Scientist: The target is a DNA-binding helix-turn-helix protein from Olsenella, possibly just one domain of it. Its sequence is MAEENENRHLATDASLLGRAFEFADRYLPGGLVTFYPEFCNSEIAARYSPRGKRSFGYASGIELVLALRDDAGSNLDLMIQDTPRISKEREHFARWCGQIVLRYHEASGDSFATLPKTLPLERLRRLHNELGEQDIEKCLQEIICRTTRHHDQTQLAIRRLQKSITQTDLARLSGVSLRSIQQYEQRKKDINKGQALSILKLSRVLGCSMEDLIEPEHKLTLSEK

The starting design is a 92-residue minibinder: STRRERLKERAEDLFESILDKQEQLRELIAIMEKNYEHYLDVKNNPTGDSGKIMKHIFEKAYAYTRARKMMVRDIRELIQEFFEVLEKYLKA

This is the structural model for those sequences.
């Protein structure tokens, strides 16, 4: 079942968004500087995430880019610039950015709309220079770690990230709803008041005790406010 | 690594780039075909908004044609570079 769902997501996986970013960087006015925030704030991006359904609704990344420009009401006759072919390194960076943006959204649970502030293109450039030769999942783990190390993370989030699994994976493996996992990690729902069976299921997937997932009393007021 | 080995790696990289760009071109052509089918549908089933829709279809066709021209140019340049590198490799 998981493998079949992954096959259904071939057009919407990290590879698709990587292709979209690469195409946009080469062929659209403004390149990735313009496209990245435009995509992140688009209705197309907003549709991707709800309830764990993972489809932009397009067969290819190129189709996604062109649909996004059409939805934005942009003047399509300004789409193409007469520019020299770009370097292989620049193409790799654009594709990497699209993959990281999708994977970061999935793993962190943050909306796409927040990502240009969290991961501005300039920061993605520096991260790519440092980490870009590594496997995409290893890069993702390090980026999440650095981005959240100064934030008050929940125990659930810390342990999930230590196992290098997404919130969607944790939901699938544990049987606890994706929405509940997202809300626990965002402190929008108090995990200490969660059903014991749910917390047990999460702890078993994460290889820790139920006690390890309990939030300290002083942090609970942040999530309830 | 030797000069010959570096030339081989560069030729392999160029070949992969050509294949990737050809796939992207094929995707764009499919999108252009969908736009043409939309044109035929609007032409054959006019409504009160047909003029506005037709203008939009033509604007998309123009933009897509320019994108195709650029992609073909990119592929042509990659192919030229591939054969130049391959020639140097075979002589090395």
């Amino acid at each position: 079942m998981a493998e079949e769902n992954e096959n259904r997501h071939l057009a919407t996986d990290a590879s698709l968004l990587g292709r979209a970013f690469e195409f946009a960087d080469r062929y659209l006015p403004g390149g990735l500087v313009t496209f990245y925030p435009e995509f992140c704030n688009s209705e197309i991006a907003a549709r991707y995430s709800p309830r764990g359904k993972r489809s932009f609704g397009y067969a290819s990344g190129i189709e996604l880019v062109l649909a996004l420009r059409d939805d934005a009401g942009s003047n399509l006759d300004l789409m193409i610039q007469d520019t020299p072919r770009i370097s292989k390194e620049r193409e790799h960076f654009a594709r990497w950015c699209g993959q990281i943006v999708l994977r970061y959204h999935e793993a962190s649970g943050d909306s796409f709309a927040t990502l240009p502030k969290t991961l501005p293109l300039e920061r993605l450039r520096r991260l790519h220079n440092e980490l870009g030769e590594q496997d995409i999942e290893k890069c993702l783990q390090e980026i999440i770690c650095r981005t959240t190390r100064h934030h008050d993370q929940t125990q659930l989030a810390i342990r999930r990230l230590q196992k290098s699994i997404t919130q969607t994976d944790l939901a699938r493996l544990s049987g606890v709803s994706l929405r509940s996992i997202q809300q626990y990690e965002q402190r929008k729902k108090d995990i200490n008041k969660g059903q014991a069976l749910s917390i047990l299921k999460l702890s078993r997937v994460l290889g820790c005790s139920m006690e390890d997932l309990i939030e300290p009393e002083h942090k609970l007021t942040l999530s309830e406010k | 690594s030797t000069r010959r080995e570096r030339l081989k790696e560069r030729a392999e990289d160029l070949f992969e780039s050509i294949l990737d760009k050809q796939e992207q071109l094929r995707e764009l052509i499919a999108i252009m075909e969908k736009n043409y089918e939309h044109y035929l549908d609007v032409k054959n089933n006019p409504t009160g908004d047909s003029g506005k829709i037709m203008k939009h279809i033509f604007e998309k066709a123009y933009a897509y044609t320019r994108a195709r021209k650029m992609m073909v140019r990119d592929i042509r340049e990659l192919i030229q570079e591939f054969f130049e590198v391959l020639e140097k490799y075979l002589k090395a």

How does it sit?

Colleague: Two binder helices meet the target. The first runs past the target's R19, I62 and E63. The second lays nonpolar side chains against the target's Y27, L66 and I80, then forms salt bridges with its R26, D82 and R85. All structures and outcomes here are computed, and none has been checked by experiment.

Scientist: The first variant is R73T/L78M, on the second helix. Binder R73 forms a salt bridge with target D82, though it lies near the positive R26, and binder L78 rests on target R85.

Colleague: Predicted binding is weaker. M78 still rests on R85, but T73 has no lasting contact. The missing bridge is a plausible cause, though this pair alone cannot separate the two changes.

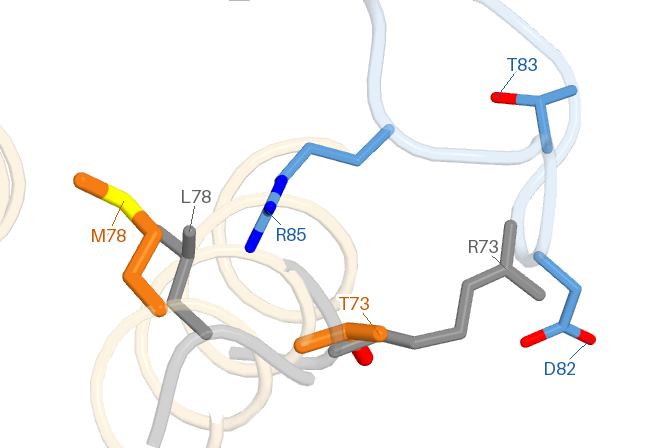
R73T/L78M near target D82, T83 and R85, with old side chains gray, new ones orange and target residues blue. Throughout, dashed lines are the polar contacts of just the one model drawn; only those that persist from model to model count as bonds in the text.

Scientist: What about R66Y? The binder's arginine lies against target I80.

Colleague: That is a predicted loss. The tyrosine touches target M79 instead. A rigid ring may follow the loop around I80 less well than a flexible arginine does.

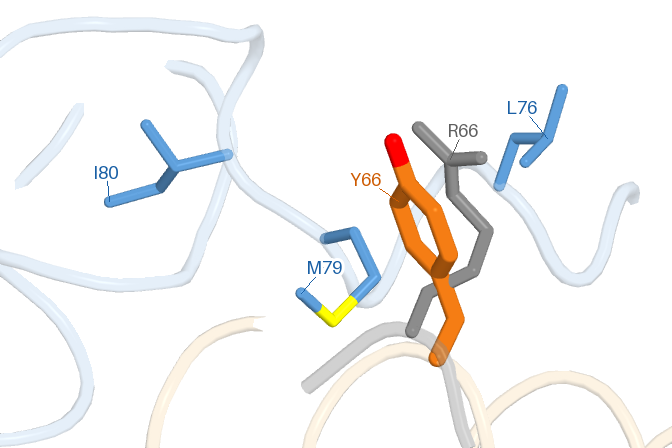
R66Y beside target L76, M79 and I80.

Scientist: In E27I/E77D, the first glutamate touches target S60 and the second pairs with target R85.

Colleague: Predicted affinity is about the same. Both new side chains only graze those partners, while contacts elsewhere come and go. Either these glutamates contribute little here or the rearrangements compensate. The starting design stays.

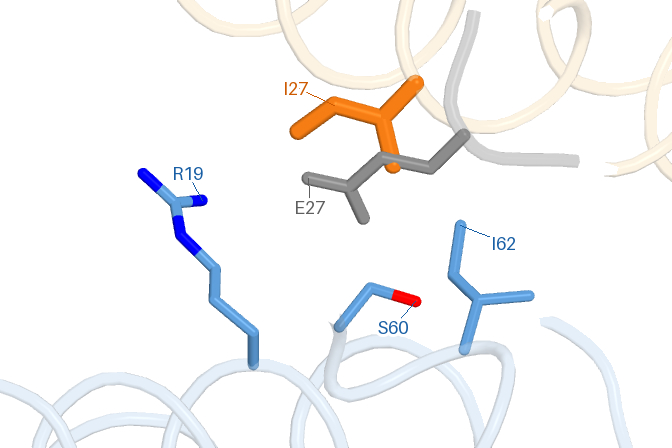
E27I with target R19, S60 and I62.

Scientist: E37K reverses a charge on the first helix, where the glutamate has no steady partner on the target.

Colleague: Predicted binding is essentially unchanged. The lysine finds no partner either, so the charge is probably too far away to matter.

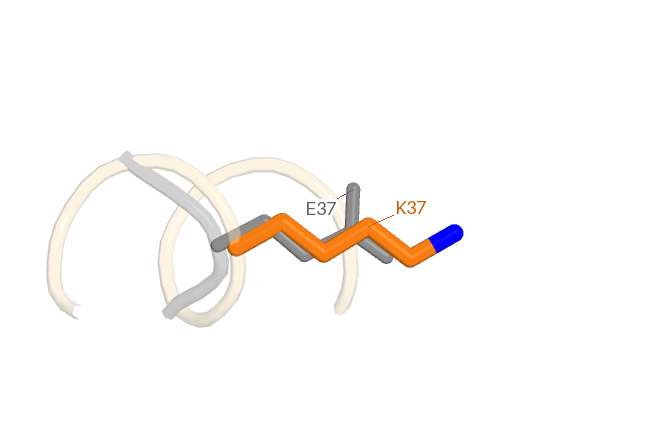
E37K, with no target residue near enough to draw.

Scientist: And A63F/R73Y? Binder A63 sits against target L76 and M79, and R73 has its bridge to D82.

Colleague: This is expected to be a weaker binder. The phenylalanine reaches the target's F23, L28, L66, L78 and I80, but Y73 holds on to nothing. The added packing could be outweighed by the lost bridge, or the ring itself could crowd the site.

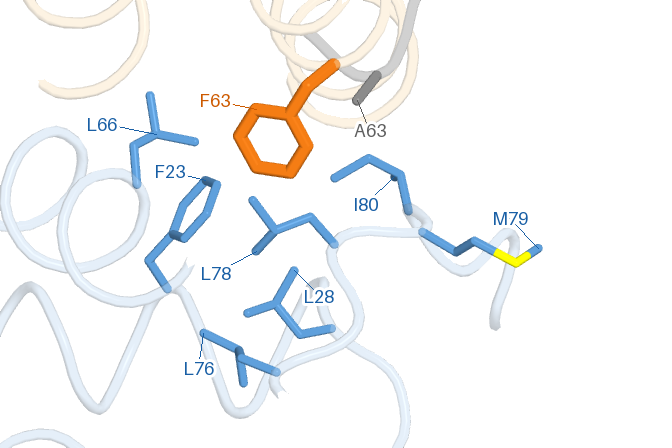
A63F among target F23, L28, L66, L78 and I80.

Scientist: A67I is in the middle of the second helix, where the alanine only brushes target I80.

Colleague: Predicted affinity increases. The isoleucine nestles against the target's F23, Y27 and I80, and likely fills a hydrophobic space that a methyl group leaves open. Burying nonpolar surface generally favors association. A67I is carried forward as the best design so far.

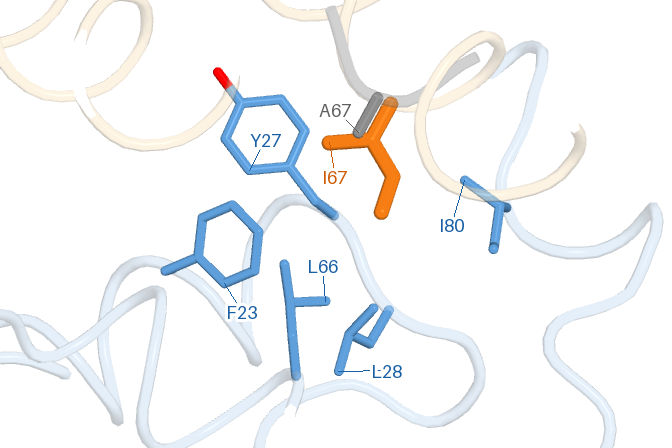
A67I with target F23, Y27 and I80.

Scientist: On that design, what does L78I do? The binder's leucine leans on target R85.

Colleague: There is no clear predicted change. Isoleucine leans on R85 too. Binder E77 loses its salt bridge to that arginine, apparently at little cost.

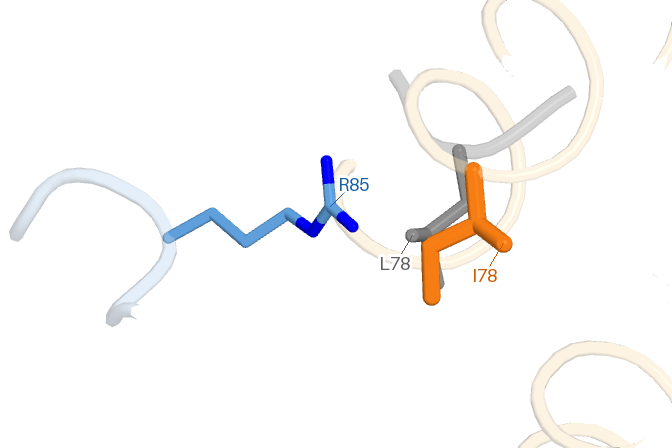
L78I next to target R85.

Scientist: And L78M alone, replacing the same leucine against R85?

Colleague: Again, predicted binding holds level. Methionine keeps the contact, and the E77 bridge again drops out. The position seems tolerant of similar nonpolar side chains, which points toward R73T as the trouble in the first variant. Leucine stays.

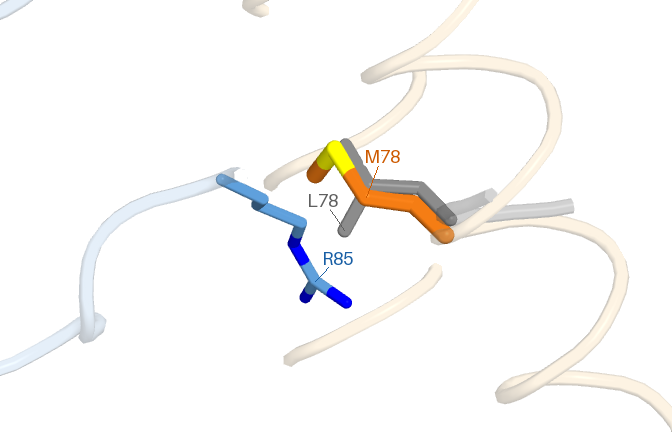
L78M next to target R85.

Scientist: Next is R66N/D74Q. Binder R66 touches target I80. Binder D74 forms a salt bridge with target R26, hydrogen-bonds to Y27 and contacts R85.

Colleague: The predicted loss is large. N66 scarcely reaches the target. Q74 keeps the hydrogen bond and touches R26, but a neutral amide cannot form the salt bridge. Removing a negative charge near two target arginines could be costly, as could shortening residue 66, and their shares are unknown.

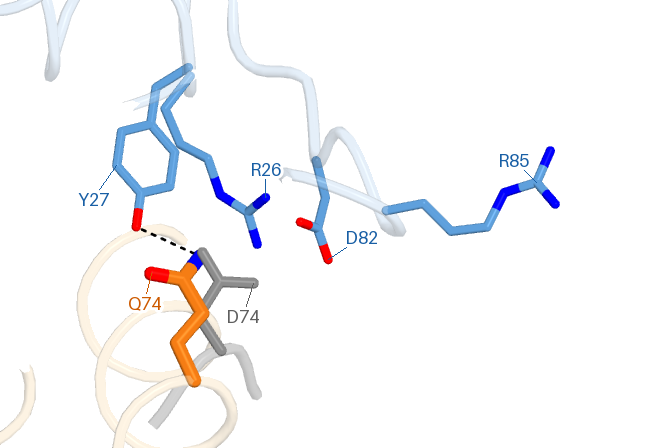
D74Q with target R26, Y27, D82 and R85.

Scientist: How does K34T/E77A fare? Binder K34 pairs with target E63, and E77 with target R85.

Colleague: Predicted affinity decreases sharply. T34 has no stable contact and A77 hardly meets R85, so a salt bridge goes on each helix. Earlier variants lose the E77 bridge without harm, which casts suspicion on K34T, but alanine also removes the charge altogether. Neither change is isolated.

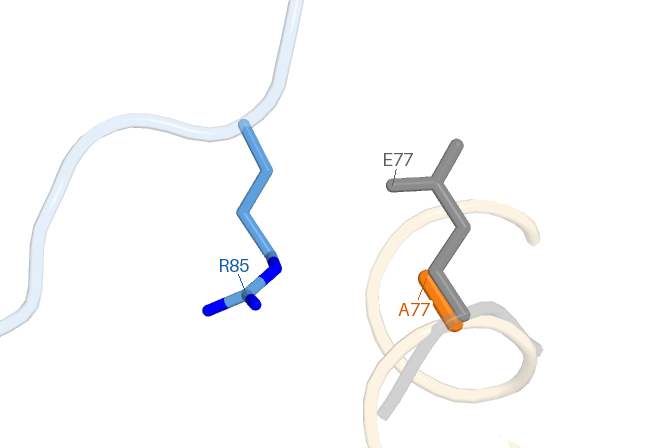
E77A near target R85.

Scientist: Now I67M/E77Q. The binder's isoleucine contacts target F23, Y27 and I80, and the glutamate again starts out paired with R85.

Colleague: It is expected to be a much weaker binder. M67 touches target F23 and L66 but gives up Y27 and I80, and Q77 makes only glancing contact with R85. Methionine may fill the space less snugly than branched isoleucine. Neutralizing position 77 may matter too, since the variant with aspartate there holds level.

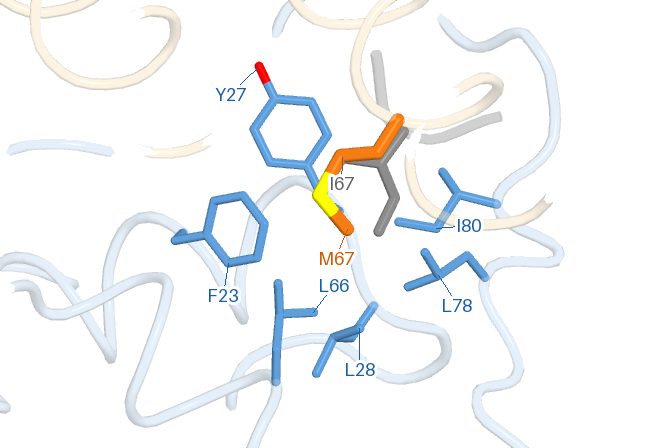
I67M among target F23, Y27, L66 and I80.

Scientist: I31V/Y62F trims a side chain on each helix. Binder I31 lies on target I62, E63 and L66, and binder Y62 now touches target L78.

Colleague: This brings a predicted gain and becomes the best design so far. V31 keeps target E63 and L66 but leaves I62, while F62 settles against target D77. Smaller side chains might let the helices seat better, but the contacts don't explain the gain or show which change supplies it.

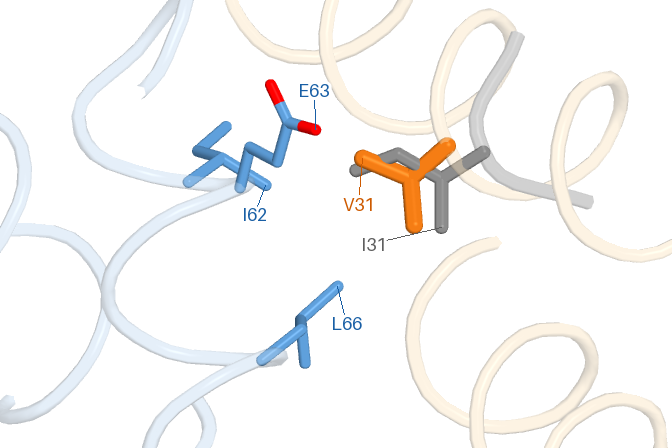
I31V with target I62, E63 and L66.

Scientist: What if F62S replaces that ring resting on target D77?

Colleague: Predicted affinity stays roughly where it is. Serine hydrogen-bonds to D77, as does the backbone of binder A63, and binder R66 forms a salt bridge with it. Elsewhere, binder D13 loses its bridge to target K88. Polar contacts seem able to stand in for the ring, but F62 remains.

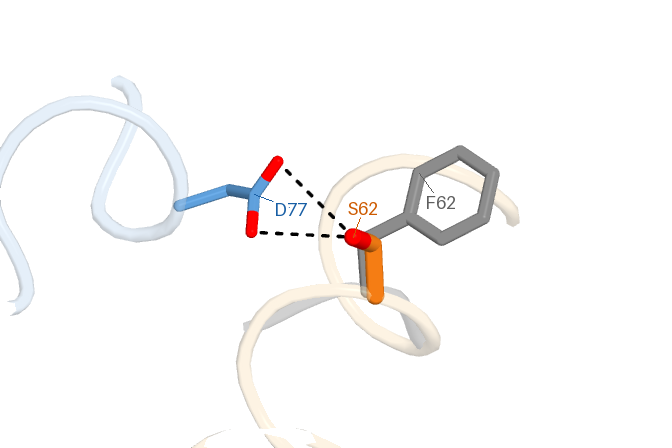
F62S beside target D77.

Scientist: Consider Q24N/V31I, on the first helix. Binder Q24 touches target R19 and I62 and hydrogen-bonds to E22. V31 rests on target E63 and L66.

Colleague: Predicted binding weakens. The shorter N24 retains only target I62, and binder E27 loses its salt bridge to R19. I31 regains its contact with I62. Asparagine may lack the reach, or valine may fit better at 31, or both.

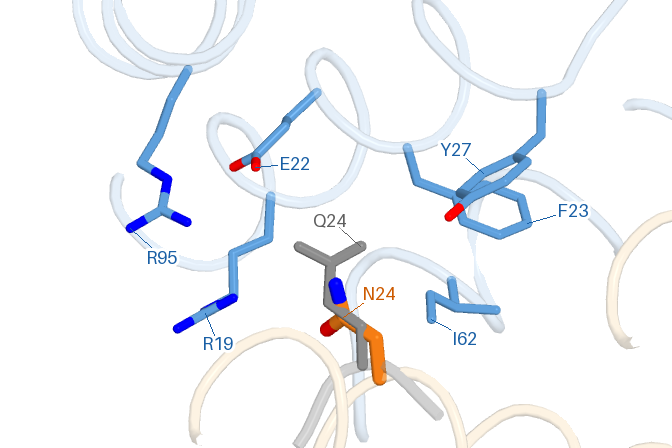
Q24N with target R19, E22 and I62.

Scientist: And R73L? Here the binder's arginine, still near target R26, bridges to D82 and hydrogen-bonds to the backbone of T83.

Colleague: A predicted loss. Leucine makes no steady contact, and binder R66 and I67 both slip off target I80. With this single change echoing the threonine and tyrosine variants, the arginine's hold on the target loop appears to be worth more than any repulsion from R26.

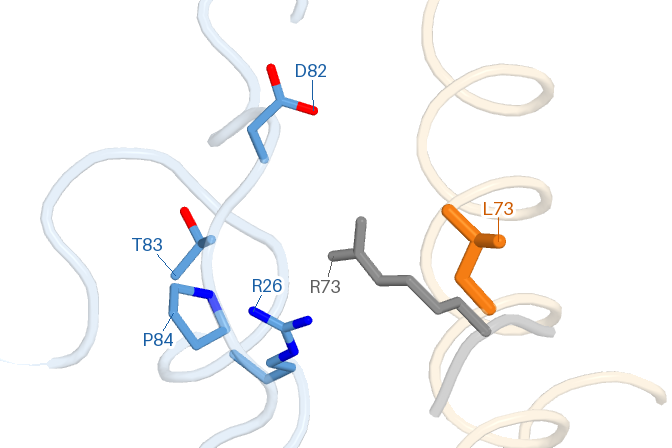
R73L near target R26, D82, T83 and P84.

Scientist: Which design is best overall?

Colleague: The one carrying I31V/Y62F/A67I. Its predicted binding is much stronger than the starting design's, and its interface is modelled with confidence. The sequence is STRRERLKERAEDLFESILDKQEQLRELIAVMEKNYEHYLDVKNNPTGDSGKIMKHIFEKAFAYTRIRKMMVRDIRELIQEFFEVLEKYLKA

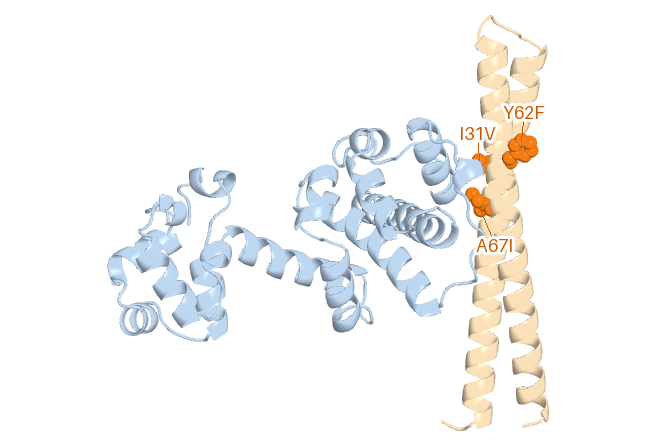
The final complex, with the target pale blue, the binder pale orange and side chains that differ from the start as orange spheres.

Scientist: So what does this target want from a binder?

Colleague: The predictions favor a hydrophobic center with charged partners around it. The clearest evidence is for isoleucine at binder position 67, against target F23, Y27 and I80, and arginine at 73, reaching target D82 and T83. Arginine also does better than tyrosine at binder position 66.

From paired changes, and so less certainly, they favor keeping the binder's D74 for target R26, K34 for target E63, Q24 for target R19 and E22, and an acidic residue at 77. Valine at 31 and phenylalanine at 62 help as a pair, although serine serves about as well at 62. Binder position 78 accepts leucine, isoleucine or methionine, and 37 takes either charge.

What they disfavor is stripping charges from the binder residues facing target D82, R26 and E63, or assuming that a bulkier side chain with more contacts will make a better design.